The target is a DUF4440 domain-containing protein from Bacteroidota. Its binding site combines helices and strands, with hydrophobic side chains interspersed among charged ones. The binder is a nanobody, and both chains are numbered sequentially, without an antibody numbering scheme.

Target sequence: MDNKLTENSILEQENKLHSAIKNGNITALDQLLHDDLLFILPSGETITKEMDLNTYRNGALKVDELLPDIEKLNIIDDMAVITLSIKLSGKFNDVPFEASYRYIRVWKKFGDGIKVIGGSGIAIR

Starting nanobody: EVQLLESGGGEVQPGGSLRLSCAASGFAIDDFDMSWYRQAPGKQREWVSTITFSGRTFYAESVKGRFTISRDNAKNTLYLQMSSLRAEDTAVYYCARSDVYLGGSSARGSADVWGQGTLVTVKP

Backbone model:
Amino acid sequence: MDNKLTENSILEQENKLHSAIKNGNITALDQLLHDDLLFILPSGETITKEMDLNTYRNGALKVDELLPDIEKLNIIDDMAVITLSIKLSGKFNDVPFEASYRYIRVWKKFGDGIKVIGGSGIAIR
Amino acid sequence: EVQLLESGGGEVQPGGSLRLSCAASGFAIDDFDMSWYRQAPGKQREWVSTITFSGRTFYAESVKGRFTISRDNAKNTLYLQMSSLRAEDTAVYYCARSDVYLGGSSARGSADVWGQGTLVTVKP
Repeated sequence: MDNKLTENSILEQENKLHSAIKNGNITALDQLLHDDLLFILPSGETITKEMDLNTYRNGALKVDELLPDIEKLNIIDDMAVITLSIKLSGKFNDVPFEASYRYIRVWKKFGDGIKVIGGSGIAIR
Repeated sequence: EVQLLESGGGEVQPGGSLRLSCAASGFAIDDFDMSWYRQAPGKQREWVSTITFSGRTFYAESVKGRFTISRDNAKNTLYLQMSSLRAEDTAVYYCARSDVYLGGSSARGSADVWGQGTLVTVKP
């Protein structure tokens, strides 16, 4: 079990997550996000998986460009802790936006896949 | 301490022009996306224009070609140049600072700082 989680497996999961976000792929997001995840946004708000998914179900977010930059990745047994920055552009409720944020995300291996279990983000210039 | 203060509203004839200003304090306006919104009496607030932190500009279809958003970073001031004004442009105009955040996967955003508004009246 300890040798099945690799840097490459986490980078693949990050790519899948970013693609799912860009395409609004709710089925993929549902598979990548653990049901009990908690995430603290730069605003200080805590969100759940269901709150996260509803943004896509409601059609509020449309992503034009998502440019990740991986900083550091640590594998810790069946978990991984990753930091990255993301440049994002698109529309939120039909209002154009650009944003830059730095995130920490925790992935964990389960029998049915590698899933996000938590994280947080801050705004960067 | 973070504040936005609009000015420049007033009465104008159809076809006229006005320039709205929005003075920001407590933050640098080129660190955020900045927007104008408007609200006519009894109507929902509607988006008018955005200038992103990198300087790209966007306009609602109803104002495209007539309004120009700009900023002066040295004065920390956002502008909306309005021309060819019509009766339907009558509204209280608000400037706003906006952020969009990614969580586990989703962005959650809204205008998080608003001005008090400035009234624009286009006479019949």

All structures and binding effects here are computed, so they are plausible estimates rather than measurements.

The first design combines D33N in the binder's CDR1 with G104T and S105A in CDR3. Originally, D33 hydrogen-bonds to the backbone of target E98, the G104 backbone bonds to target R105, and S105 touches target I21 and L33 while bonding to D52 and Y56. As a result of these replacements, predicted affinity increases, and this design becomes the current lead. N33 keeps its bond and adds packing on target F97, while T104 trades its bond for contact with target L33 and V116. A105 retains the backbone bonds and meets target L29. Added packing may explain the gain, but no single replacement can be credited.

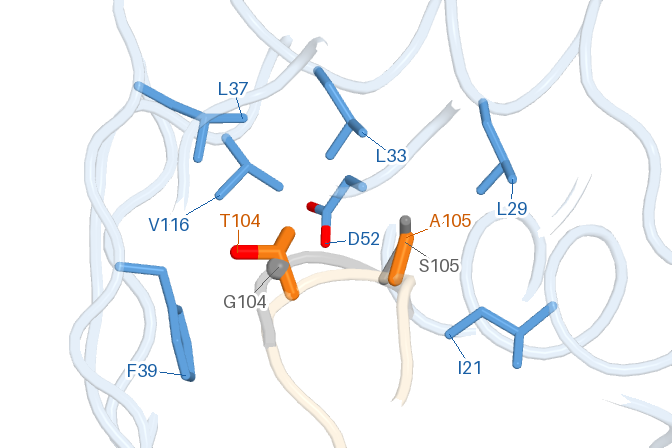
S105A and G104T near target I21, L29, L33, D52 and V116, with old side chains gray, new ones orange and target residues blue. Here and below, any dashes link polar atoms that lie close in one sampled model; the text follows the consensus of the predictions, so the two can differ.

T52R replaces a CDR2 threonine that rests on target F97 and hydrogen-bonds to E98. Carrying it, the nanobody is predicted to bind far more weakly than the current lead. Arginine reaches the backbone of target G90 and F97, but the bond to E98 disappears, as does a salt bridge from binder R56. Disrupting this polar network probably outweighs the new bonds.

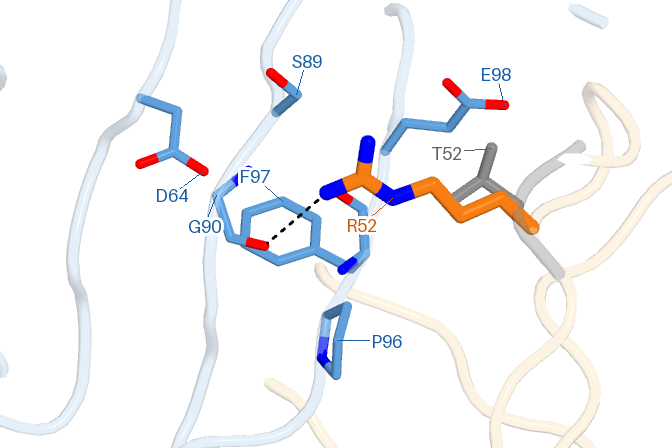
T52R beside target G90, F97 and E98.

The next design joins T52K with A105F, beside target L29 and D52, and R108M, which replaces the salt-bridge partner of target E45. Predicted affinity after these replacements is greatly reduced. No reliable bound arrangement emerges, so contacts cannot identify the cause.

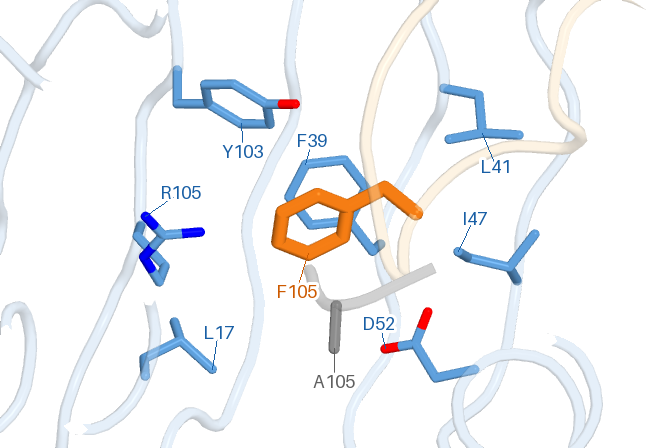
A105F laid onto the earlier design's pose, near target L17, F39 and D52.

Y101E, T104A and A105S alter CDR3 residues that lie against target L41 to S43, L33 and V116, and L29 and D52, respectively. In the prediction, this mutant looks about even with the current lead, and it is not kept. E101 hydrogen-bonds to target S43, A104 touches target F39 and makes backbone bonds to D52 and R105, and S105 regains a bond to target D52. The new polar contacts may simply offset lost packing.

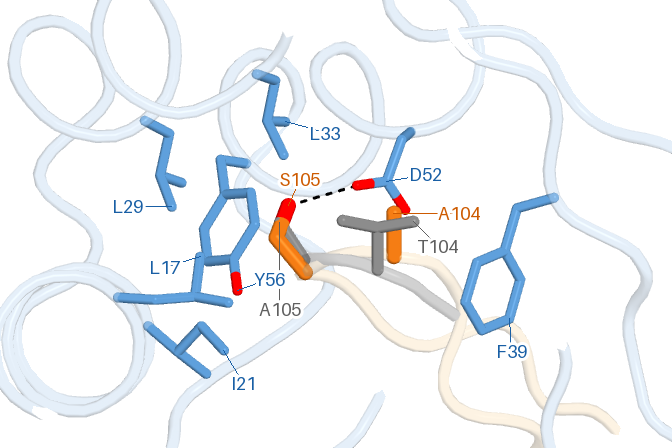
T104A and A105S among target I21, L29, F39 and D52.

G103D gives a side chain to a CDR3 glycine that only grazes target F39, L41, I47 and Y103. Incorporating it is expected to reduce affinity. Aspartate contacts target F39 and L41 but sits close to D52, which loses its bond to the backbone of binder A105. A carboxylate probably fits poorly between hydrophobic groups and another negative charge.

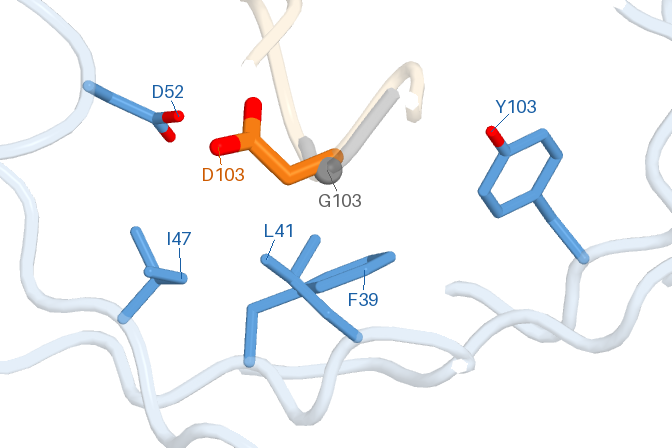
G103D near target F39, L41 and D52.

N33F replaces the binder asparagine that lies on target F97 and bonds to the E98 backbone. As a result, computed affinity falls sharply, and the complex cannot be placed with confidence. Phenylalanine cannot make a side-chain hydrogen bond and may also be too large, though there are no contacts to confirm either explanation.

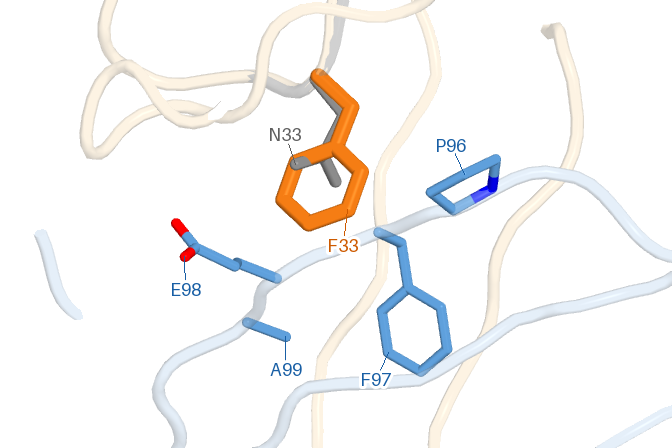
N33F laid onto the earlier design's pose, beside target F97 and E98.

Another design combines N33S with L102I and R108Q. Binder L102 contacts target L88 and Y101, while binder R108 lies along target L41 and M51 and pairs with E45. With these replacements, the nanobody is modelled as a weaker binder than the current lead. S33 loses its hydrogen bond, I102 loses contact with target Y101, and Q108 keeps only target L41. Any of these losses could contribute.

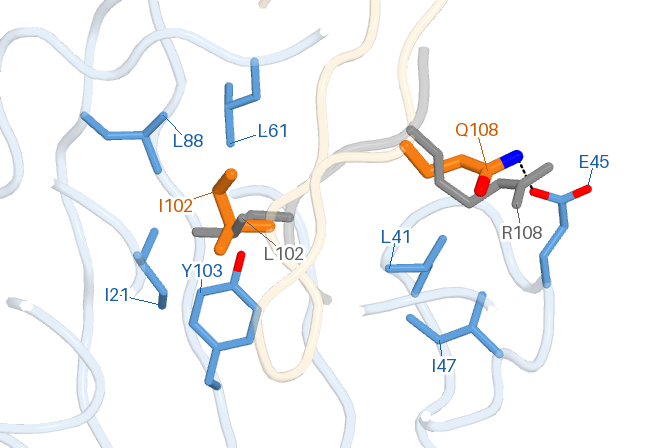
L102I and R108Q with target L41, E45, L88 and Y103.

T50W enlarges a CDR2 threonine that only brushes target V95 and P96. Modelled affinity after this replacement is much lower, and no dependable pose is found. A lightly engaged residue need not have free space around it, and the indole may simply not fit.

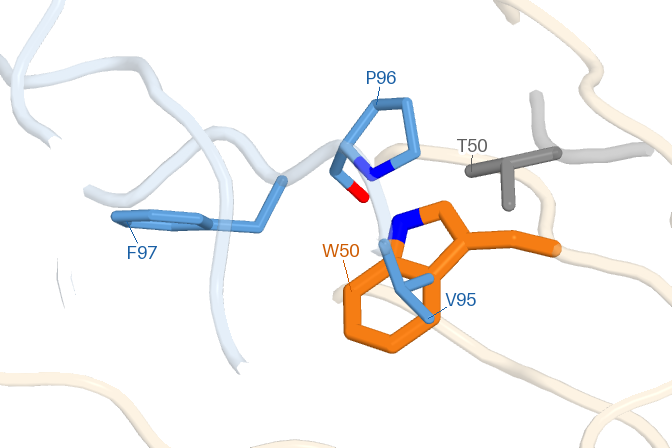
T50W beside target V95, P96 and F97.

N33F returns alongside T104L and A107M. Binder T104 touches target L33 and V116, and binder A107 sits against target L61 and F92 with a backbone bond to T55. The mutant looks like a large step backward in predicted binding, with its placement unresolved. N33F alone behaves similarly, so little can be concluded about the other two replacements.

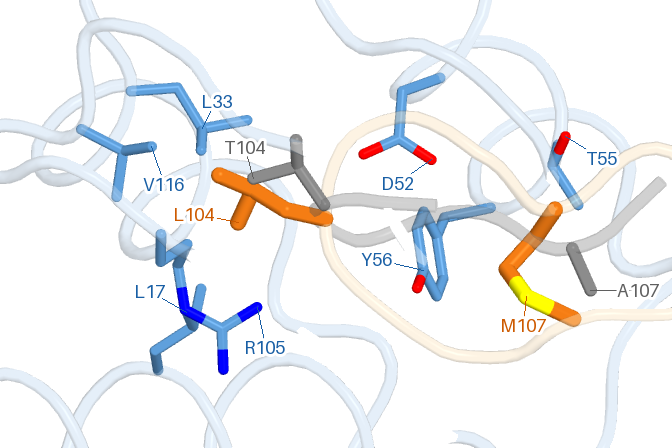
T104L and A107M near target L33, T55 and V116.

D31N removes the charge from a CDR1 residue that touches target R125 and bonds to it through the backbone. Incorporating it is predicted to leave affinity about the same, and the current lead stands. Asparagine keeps the packing without the bond, and binder R108 gains contact with target I47. The charge at binder position 31 seems dispensable.

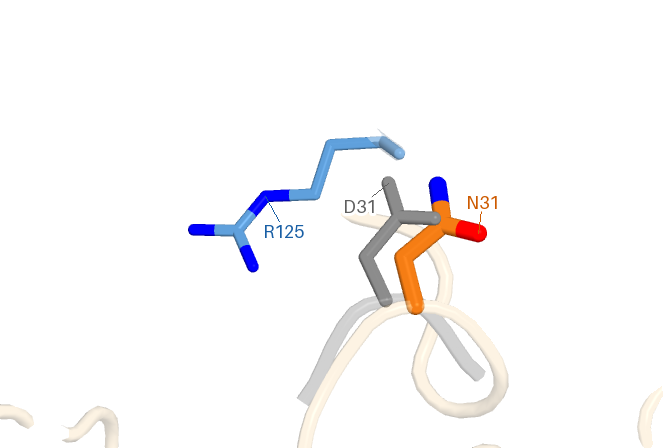
D31N beside target R125.

N33V puts a branched hydrocarbon in place of the binder amide next to target F97 and E98. As a result, predicted affinity decreases greatly. Valine still touches target F97, but the bond to the E98 backbone is gone, and binder T52 loses its F97 contact. Since valine is close to asparagine in size, the missing hydrogen bond is the likelier cause, consistent with the phenylalanine and serine designs.

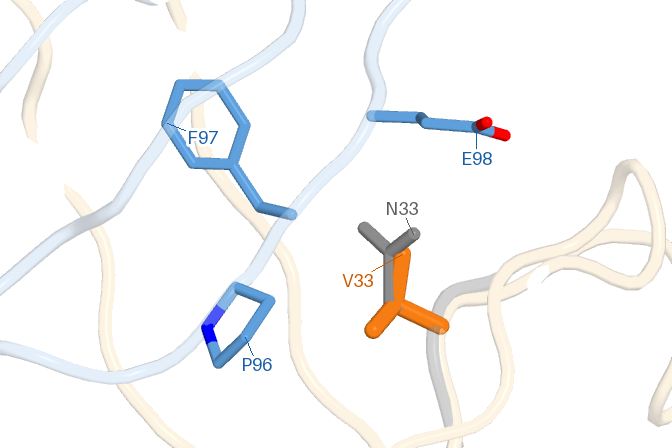
N33V with target P96, F97 and E98.

A105W replaces the CDR3 alanine that touches target L29 and makes backbone bonds to D52 and Y56. Carrying it, the nanobody is expected to bind more weakly than the current lead. Tryptophan reaches target L17, I21 and L33, but both backbone bonds vanish, and binder S106 loses its packing on target T55. The large ring probably displaces the loop.

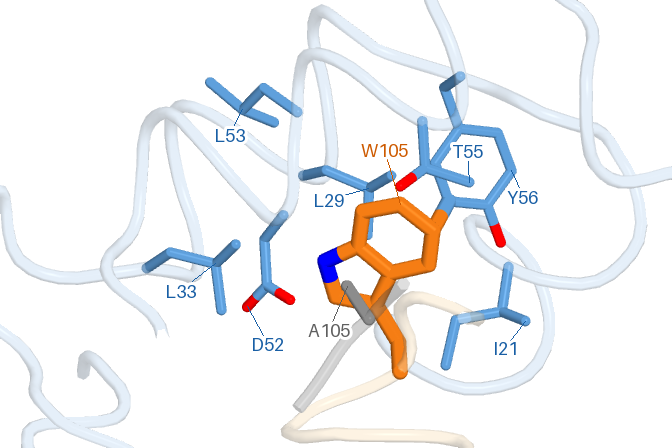
A105W among target I21, L33, D52 and Y56.

G109L changes a CDR3 glycine in only faint contact with target F92. Predicted affinity after this replacement is improved, and the design becomes the current lead. Leucine settles against target F92, V95 and F97. Nearby, binder V100 and L102 gain contact with target A99 and binder G103 bonds to target Y103, although binder Y101 leaves target P42 and S43. Covering the hydrophobic patch is the likely benefit.

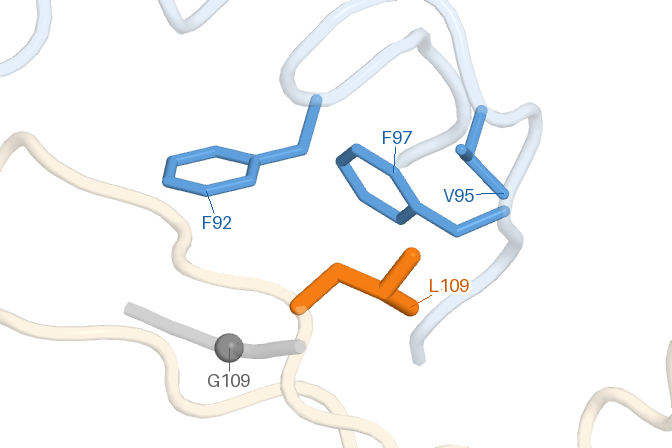
G109L beside target F92, V95 and F97.

R108W replaces the neighbouring binder arginine, which now touches target F92 and still pairs with E45. This mutant looks like an improvement in computed affinity and takes over as the current lead. Tryptophan gives up the salt bridge but contacts target I47, M51, D52, T55 and F92, while binder S106 shifts a hydrogen bond from target D52 to T55. Broad packing by the indole appears to be worth more here than the ion pair.

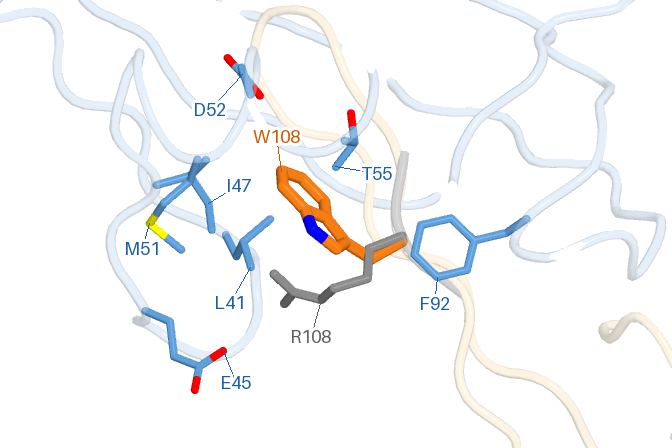
R108W among target E45, I47, M51, T55 and F92.

T52V, F53L and A105L come together. Binder T52 hydrogen-bonds to target E98, binder F53 covers target E98 and A99, and binder A105 now touches target I21 and D52. Incorporating these replacements is predicted to reduce affinity severely. V52 cannot make the hydrogen bond, and L53 loses target A99. L105 keeps its backbone bonds and touches more residues, but binder S106 and W108 each lose an interaction. A weakened CDR2 grip and crowding in CDR3 are both plausible, and this design cannot separate them.

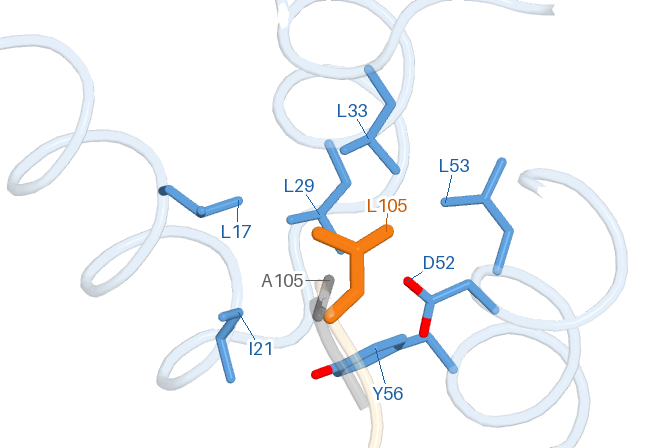
A105L among target L17, L29, L33, D52 and Y56.

The best design overall carries D33N, G104T, S105A, R108W and G109L. It is predicted to bind far better than the starting nanobody, with a confidently modelled interface.

Final sequence: EVQLLESGGGEVQPGGSLRLSCAASGFAIDDFNMSWYRQAPGKQREWVSTITFSGRTFYAESVKGRFTISRDNAKNTLYLQMSSLRAEDTAVYYCARSDVYLGTASAWLSADVWGQGTLVTVKP

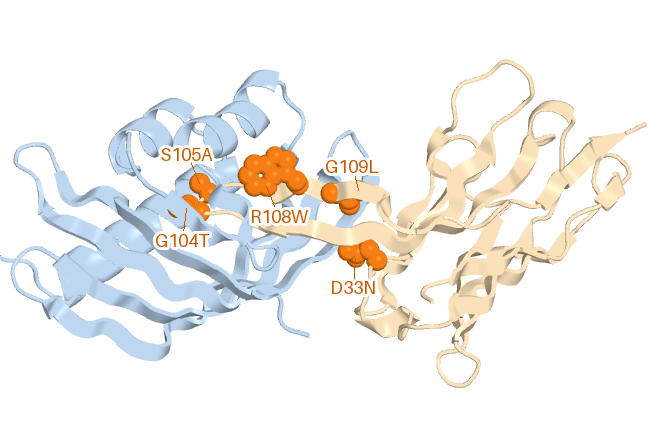
The final complex, with the target pale blue, the binder pale orange and side chains that differ from the start shown as orange spheres.

The predictions favor a binder that combines precise hydrogen bonds with hydrophobic cover. Around target E98, they favor asparagine at binder position 33 to engage the backbone, with binder T52, S54 and R56 engaging the side chain. In CDR3, backbone bonds from positions 102 and 103 hold target Y101 and Y103, while those from 105 and 106 hold the helix bearing target D52. Position 105 does best with a small residue, alanine or serine. Larger hydrophobic groups suit positions 108 and 109, where tryptophan spans target I47, M51 and F92, and leucine covers target F92, V95 and F97.

On the binder, the predictions discourage hydrophobic residues at 33, tryptophan at 50, long basic side chains at 52, a negative charge at 103 and bulk at 105. Extra contact seems to help only where the hydrogen-bond network survives largely intact.